Client: The target is a YkgJ family cysteine cluster protein from Phenylobacterium sp. Where does my 67-residue minibinder sit on it?

Target: MTSDGAVQEPVRLSAGGPALGALSTGRVTLVLGGEAVDFELTVPAGPASIEDLLPIFHGLSDLMGDRAIARAAAAGQTLSCKAGCGACCSQLVPVSASEALALAHLVAAMPQPRQAEVRARFDAVLRALAEAGLLDRLSGDGDMRDLGIDYFRLGLACPFLENQSCSIHSDRPTSCREYLVTSPAAACAAPTATTIDLLPLDGDPSRALLKAEAAIGWSPLVLALTLEDQDRPSGRELSGPELLGELLRGL

Starting binder: GLRVELDEDLYVAVYNEDGELFVEVKVNPDPDIYIEKDEDGDDIVIIRSGDLFVIVYQEGEVITFRN

Backbone model:
């Protein structure tokens, strides 16, 4: 239980991806809620992309969520909805540009016939957005909060929702991992300011990623596949440690 | 701001403005030490020496990589 005099194992998180070169492991100390937390983070030693580092940020979102859940439990609160429960999957989910690309890659790597089934659900969402007049607004630089209300009212299921559960639970973007609710689970399907109580987190890895790619802007998850064929200019050629340092500035 | 000292025994130490030590690392002669600003105007110290790469943030967070 206590860390008095006991050696705690650091939290270990690693970059991922299909073609990582040589790796480097670093010691990282973050201050979360005023507490120093030690990590061992493994990243590419050479040039890296944000997509390569997403598993680290997924782990940070999970850790901050776990810490928030523990605080709520100690305070006698009951968690009714965790990220990935199907009741919350009608929300407009903002993702960073690299997260959108990672989702497109995830879908493209799915075997058939599953890939076609998922693409059809994305297509259905796009058609619904076009019919409601929201597609052009979502493709622009609109405020995600205002758009979220209008999107939510359409009642559209996330393309990854299957059998009332997230079918890509282990690959969820940071935003989905950070959405933790203490109000009744049914309220997640129809949230208003008066029916949703969210747990505060010690930091927002999703925001750090959005800050890092602010020049590109955010993307709705449901539009991720529209980015699949877009050329992107080469970003900075930062090494894994340098890129990690840049991303953690936003945390 | 952050304050950086390099002593004659080749230790680089980084302190906050209150004198609290955030990190002390052994370096080779002539290390690369930079102080940069983040978007909020806070100091960030970057130390490079051989295989060592260290970043120290204004709030005391430390990243250390050594090959």
């Amino acid at each position: 239980m206590t860390s008095d005099g006991a050696v705690q194992e650091p939290v270990r998180l690693s970059a991922g991806g299909p073609a990582l070169g040589a790796l480097s492991t670093g010691r990282v100390t973050l201050v979360l809620g005023g507490e120093a937390v030690d990590f061992e983070l493994t990243v590419p030693a050479g040039p890296a992309s944000i997509e390569d580092l997403l598993p680290i940020f997924h782990g940070l979102s999970d850790l901050m969520g776990d810490r928030a859940i523990a605080r709520a439990a100690a305070a006698g609160q009951t968690l009714s909805c965790k990220a990935g429960c199907g009741a919350c999957c009608s929300q407009l989910v903002p993702v960073s540009a690299s997260e959108a690309l990672a989702l497109a890659h995830l879908v493209a790597a799915m075997p058939q016939p599953r890939q076609a089934e998922v693409r059809a659900r994305f297509d259905a969402v796009l058609r619904a957005l076009a019919e409601a007049g929201l597609l052009d607004r979502l493709s622009g630089d609109g405020d995600m909060r205002d758009l979220g209300i209008d999107y939510f009212r359409l009642g559209l299921a996330c393309p990854f929702l299957e059998n009332q559960s997230c079918s890509i639970h282990s690959d969820r973007p940071t935003s989905c991992r950070e959405y933790l609710v203490t109000s009744p689970a049914a309220a997640c399907a129809a949230p208003t300011a008066t029916t949703i109580d969210l747990l505060p987190l010690d930091g927002d890895p999703s925001r750090a990623l959005l800050k890092a790619e602010a020049a590109i802007g955010w993307s709705p998850l449901v539009l991720a596949l529209t980015l699949e064929d877009q050329d992107r200019p080469s970003g900075r050629e930062l090494s894994g440690p340098e890129l990690l340092g840049e991303l953690l500035r936003g945390l | 701001g952050l304050r950086v000292e390099l002593d004659e025994d080749l230790y680089v130490a980084v302190y906050n403005e209150d004198g609290e030590l955030f990190v002390e690392v052994k370096v080779n002669p002539d290390p690369d030490i930079y102080i940069e600003k983040d978007e909020d105007g806070d100091d960030i110290v970057i130390i490079r020496s051989g295989d060592l790469f260290v970043i120290v943030y204004q709030e005391g967070e430390v990243i250390t990589f050594r090959n």

Consultant: The site combines a target strand, around Ser24 to Leu30, with a helix spanning Pro241 to Arg249. The binder's last strand pairs with that strand, and its sheet covers the helix. Every structure here, and every gain, loss or tie, is computed rather than measured.

Client: Could lysine in place of Ile46 boost the binder's affinity?

Consultant: Yes, it is predicted to boost binding. Ile46, on the binder's fifth strand, has no stable partner, whereas lysine forms a salt bridge with target Glu242, taking over from binder Arg48. Target Arg249 also trades binder Glu36 and Ile44 for Asp38. A well-placed positive charge probably explains the gain, and this variant becomes the running best.

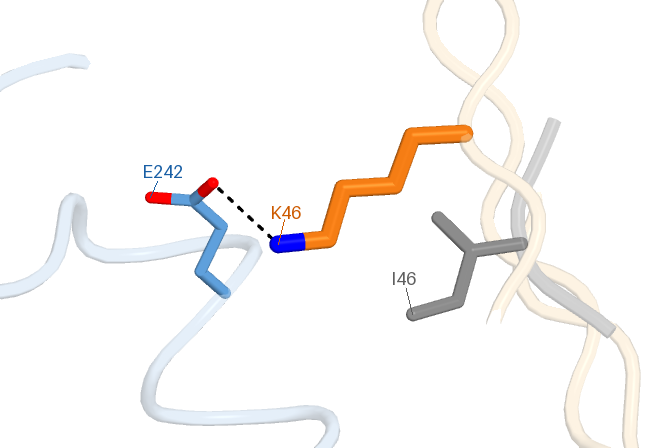
Lysine (orange) in place of Ile46 (gray), with target Glu242 (blue). These views use one predicted model apiece and draw its polar contacts as dashes; only those that persist from model to model count as bonds in the text.

Client: Does leucine in place of Ile63 undermine what the running best does well?

Consultant: No, the predictions say it builds on it. Isoleucine, on the last strand, rests against target Val28. Leucine keeps that contact and reaches Leu244 and Gly245 on the target helix, while binder Ile55 settles against target Pro241 and Glu242. Branching farther from the backbone seems to suit the space between strand and helix. Leu63 is carried forward.

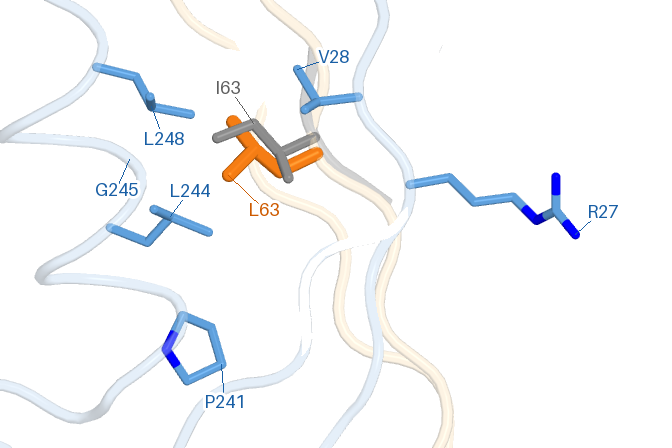
Leucine in place of Ile63, with target Val28, Leu244 and Gly245.

Client: For binding, is leucine in place of Tyr57 an improvement or a regression?

Consultant: A large predicted regression. Tyr57, on the binder's sixth strand, lies against target Gly245 and Arg249 and hydrogen-bonds to both the backbone and side chain of Glu246. Leucine retains only the Arg249 contact, presumably because it lacks the ring's reach and the hydroxyl.

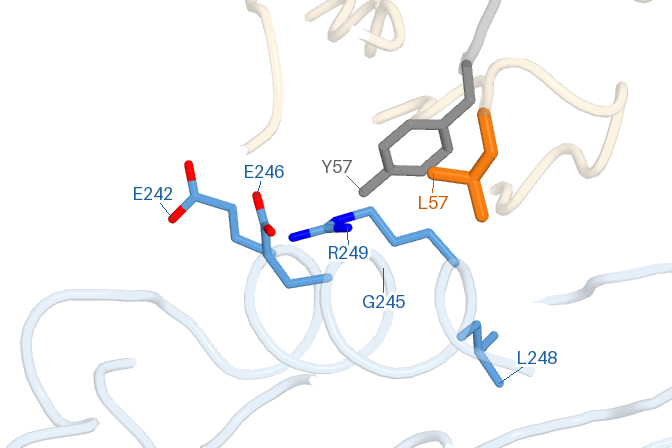
Leucine in place of Tyr57, with target Gly245, Glu246 and Arg249.

Client: Could threonine in place of Phe65 strengthen binding?

Consultant: No, it is expected to weaken binding sharply. This last-strand phenylalanine nestles among target Ser24, Thr25, Gly26, Val43, Pro241 and Leu244. Small, polar threonine probably cannot fill that space, though the variant cannot be placed reliably on the target, so its contacts are unknown.

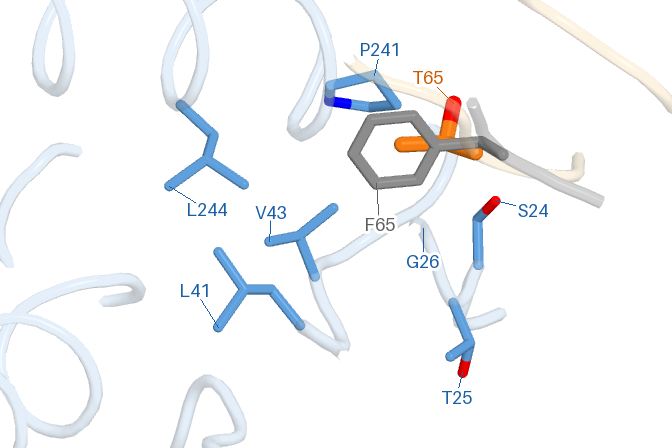
Threonine in place of Phe65, overlaid on the earlier design's pose, with target Gly26, Val43 and Pro241.

Client: Does tryptophan in place of Ile55 undermine the running best?

Consultant: Yes, it lowers predicted binding. From the sixth strand, isoleucine covers target Pro241 and Glu242, while tryptophan lies farther along, against Gly245, Glu246 and Arg249. Binder Lys46 switches from target Glu242 to Glu246, binder Asp38 loses its salt bridge, and binder Glu36 ends up near the like-charged Glu246. The bulk appears to upset the surrounding charge pairs.

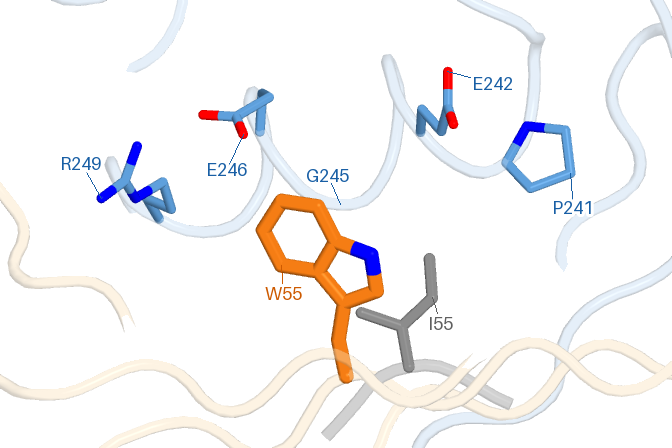
Tryptophan in place of Ile55, with target Pro241, Glu242, Glu246 and Arg249.

Client: Is arginine in place of Tyr57 a step forward or back?

Consultant: A step back, by the predictions. Tyrosine's packing and hydrogen bonds disappear, and a positive charge arrives near target Arg249, which loses its salt bridge to binder Asp38. Repulsion may contribute, but uncharged leucine also suffers here, so losing tyrosine itself probably matters.

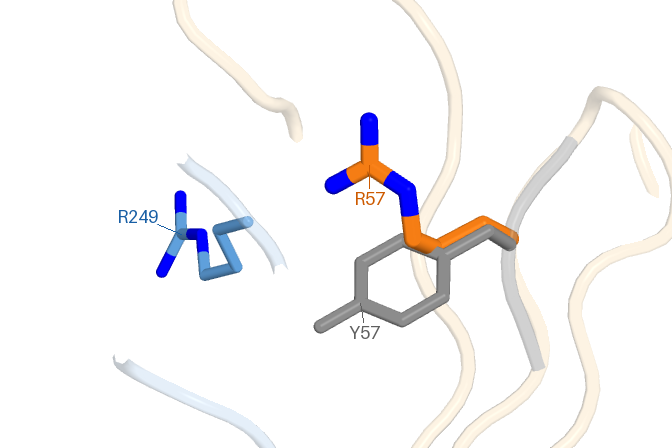
Arginine in place of Tyr57 near target Arg249, with the earlier binder overlaid on the new pose.

Client: Could glutamine in place of Arg48 boost affinity?

Consultant: No, predicted binding stays level. In the running best, this fifth-strand arginine only grazes target Ser239, and glutamine finds no lasting partner. With binder Lys46 serving target Glu242, the charge seems dispensable. The mutation is not carried forward.

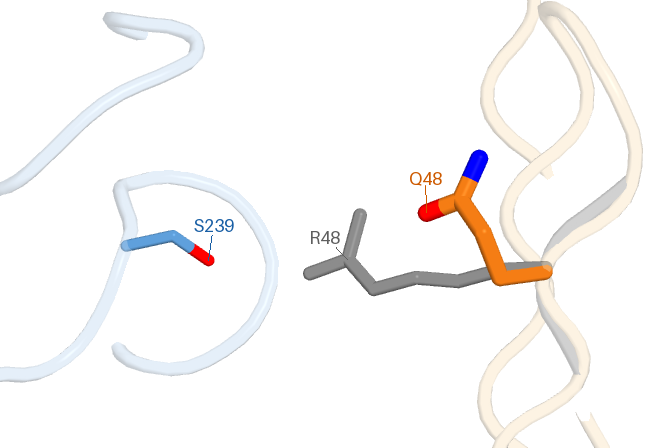
Glutamine in place of Arg48, with target Ser239.

Client: Does tyrosine in place of Phe53 undercut the running best?

Consultant: Yes, modelled binding falls. Phenylalanine, on the sixth strand, leans against target Pro241 and Glu242, and tyrosine keeps only Pro241. The added hydroxyl may be hard to accommodate without moving the ring.

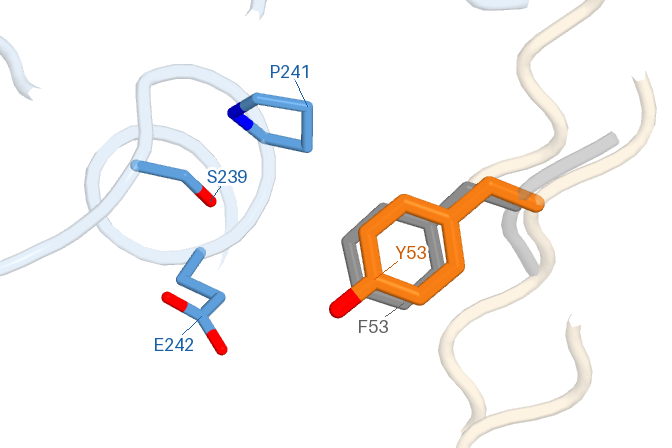
Tyrosine in place of Phe53, with target Ser239, Pro241 and Glu242.

Client: Is the variant with threonine in place of Val62 an improvement or a regression?

Consultant: A severe regression in computed binding. Valine, on the last strand, only brushes target Arg27, Val28 and Thr29. Threonine holds no consistent contact, and the binder shifts position. Such light contacts do not explain so large a loss.

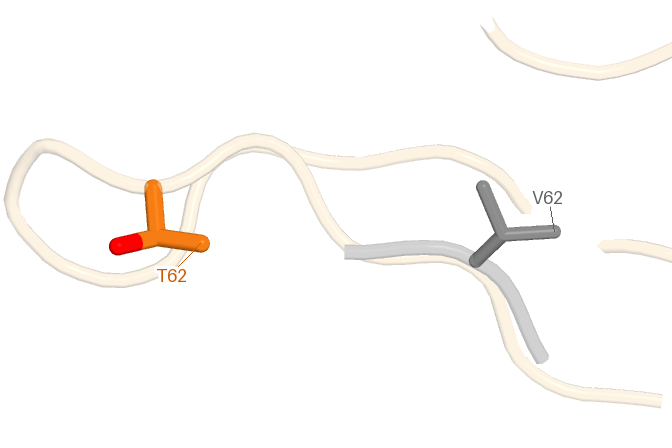
Threonine in place of Val62, with the earlier binder overlaid on the new pose.

Client: Could leucine in place of Glu61 tighten binding?

Consultant: Yes, tighter binding is predicted. Glutamate, early in the last strand, merely skims target Val28, Leu30, Gly245, Leu248 and Arg249. Leucine sits firmly against Leu248 and Arg249. This largely nonpolar patch probably welcomes a hydrocarbon more than a carboxylate, which is costly to remove from water. Leu61 joins the running best.

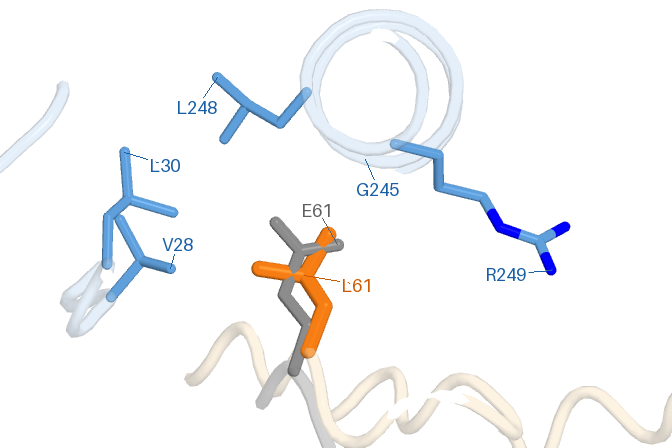
Leucine in place of Glu61, with target Val28, Leu248 and Arg249.

Client: Does asparagine in place of Arg66 undermine that design?

Consultant: No, it keeps pace in the predictions. Arginine, ending the last strand, shares a backbone hydrogen bond with target Thr25, while asparagine meets Thr25 only faintly. Neither the charge nor that bond appears decisive, and Arg66 stays.

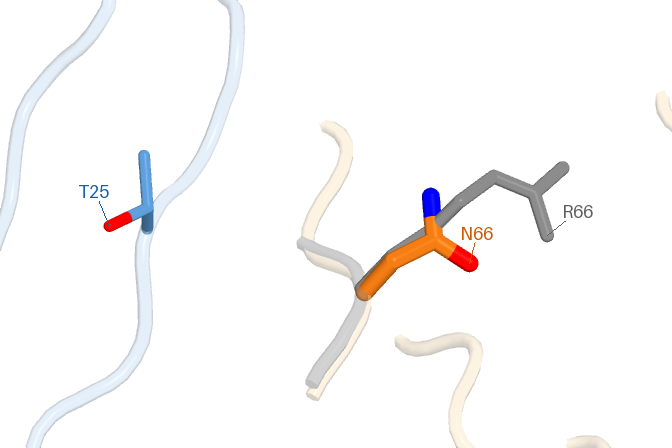
Asparagine in place of Arg66, with target Thr25.

Client: Does threonine in place of Tyr57 improve on the running best or fall behind?

Consultant: It is predicted to fall far behind. Threonine touches target Arg249 but gives up Gly245 and the hydrogen bonds to Glu246. Binder Leu61 also loses its hold on Arg249, and binder Arg66 its backbone bond to target Thr25. A hydroxyl on so short a side chain apparently cannot stand in for tyrosine's.

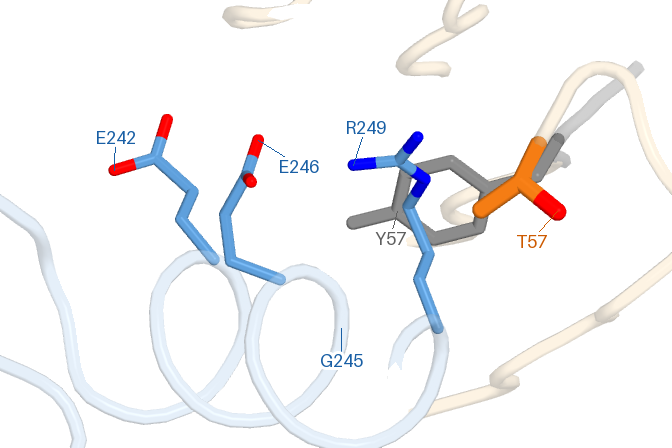
Threonine in place of Tyr57, with target Gly245, Glu246 and Arg249.

Client: Could valine in place of Thr64 raise affinity?

Consultant: No, binding is expected to stay level. Both residues join the last strand to target Arg27 through backbone hydrogen bonding. Both are also beta-branched and suit a strand, which may be why they are interchangeable here. Thr64 remains.

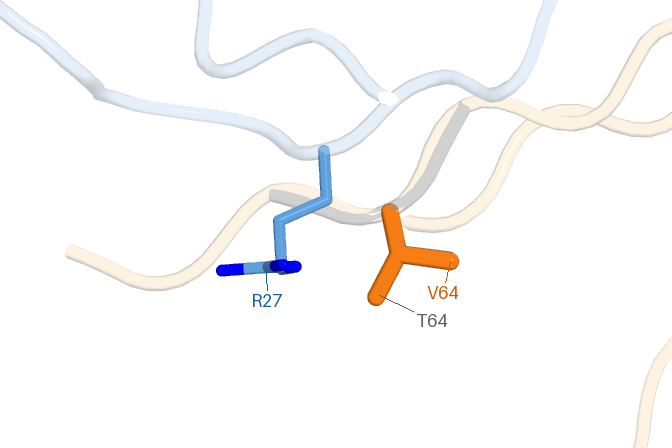
Valine in place of Thr64, with target Arg27.

Client: Does alanine in place of Val62 weaken the running best?

Consultant: No, its computed binding keeps pace, and Val62 is retained. Alanine makes the same glancing contacts with target Arg27, Val28 and Thr29. Valine's bulk therefore seems unnecessary, and threonine's trouble may be polarity, although that variant also had Glu61 next door in the binder.

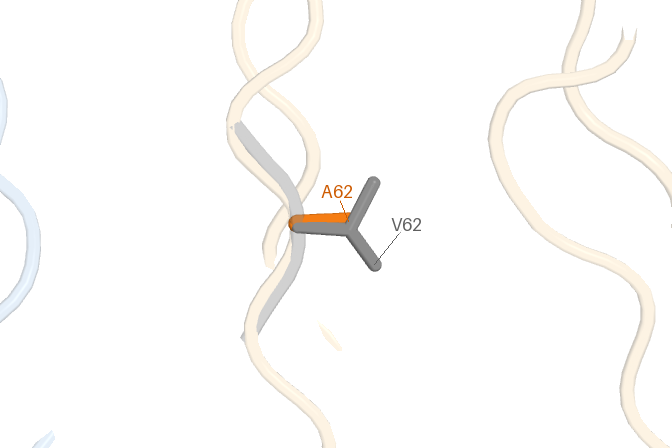
Alanine in place of Val62 on the binder.

Client: Is histidine in place of Asn67 an improvement or a regression?

Consultant: Neither; it is predicted to perform on par. The binder's terminal asparagine hydrogen-bonds to target Ser24. Histidine instead bonds to the backbone of target Leu23 and rests on Ala45. That looks like an even trade, and Asn67 stays.

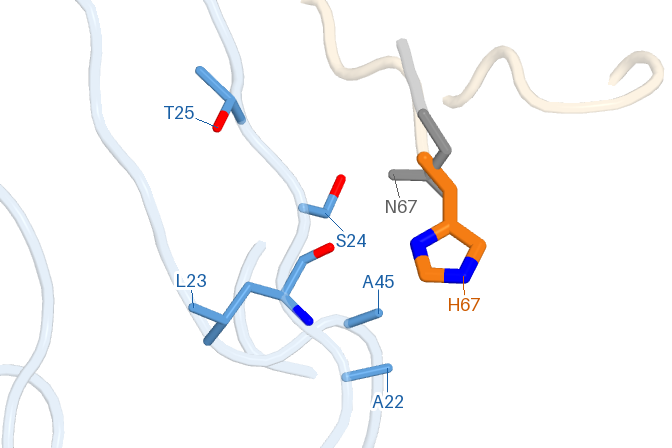
Histidine in place of Asn67, with target Leu23, Ser24 and Ala45.

Client: Could tyrosine in place of Phe65 boost binding?

Consultant: No, modelled binding holds level. Tyrosine keeps phenylalanine's contacts with target Ser24, Thr25, Gly26 and Pro241, losing Val43. Set beside threonine's result, this suggests that the large aromatic ring is what counts. Phe65 is kept.

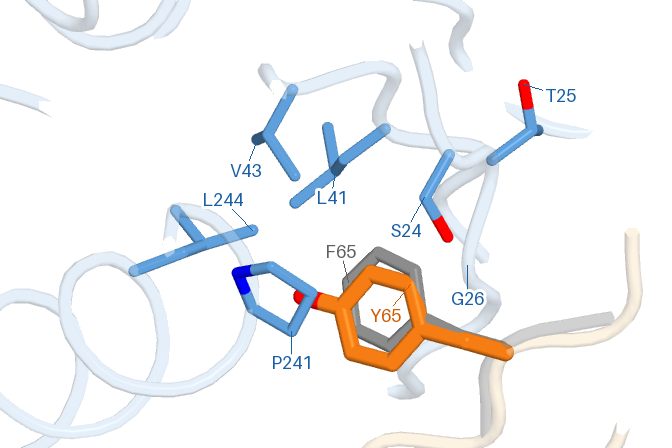
Tyrosine in place of Phe65, with target Ser24, Gly26, Val43 and Pro241.

Client: Which design comes out best overall?

Consultant: The one combining Lys46, Leu61 and Leu63, predicted to bind far better than the start: GLRVELDEDLYVAVYNEDGELFVEVKVNPDPDIYIEKDEDGDDIVKIRSGDLFVIVYQEGLVLTFRN

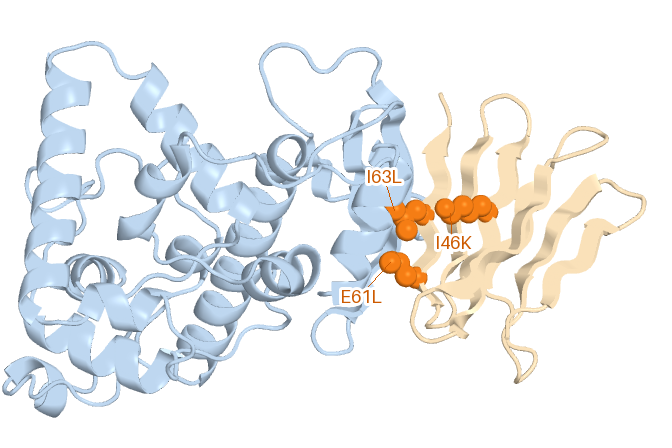
The final complex, with the target pale blue, the binder pale orange and side chains that differ from the start as orange spheres.

Client: So what does this target want from a binder?

Consultant: The predictions favor an edge strand whose backbone pairs with target Arg27 and Thr25 through binder positions 64 and 66, where the side chains have some freedom. That strand does best with an aromatic ring at 65 and leucines at 61 and 63 reaching the target helix. Over the helix, the preferred binder has Phe53 and Ile55 against target Pro241 and Glu242, and Tyr57 offering both a ring and hydrogen bonds to target Glu246. Complementary charges surround them: binder Lys46 for target Glu242, and binder Asp38 and Glu59 for target Arg249.

The same predictions argue against replacing binder Tyr57, or putting tryptophan at 55, tyrosine at 53, or threonine at 62 or 65.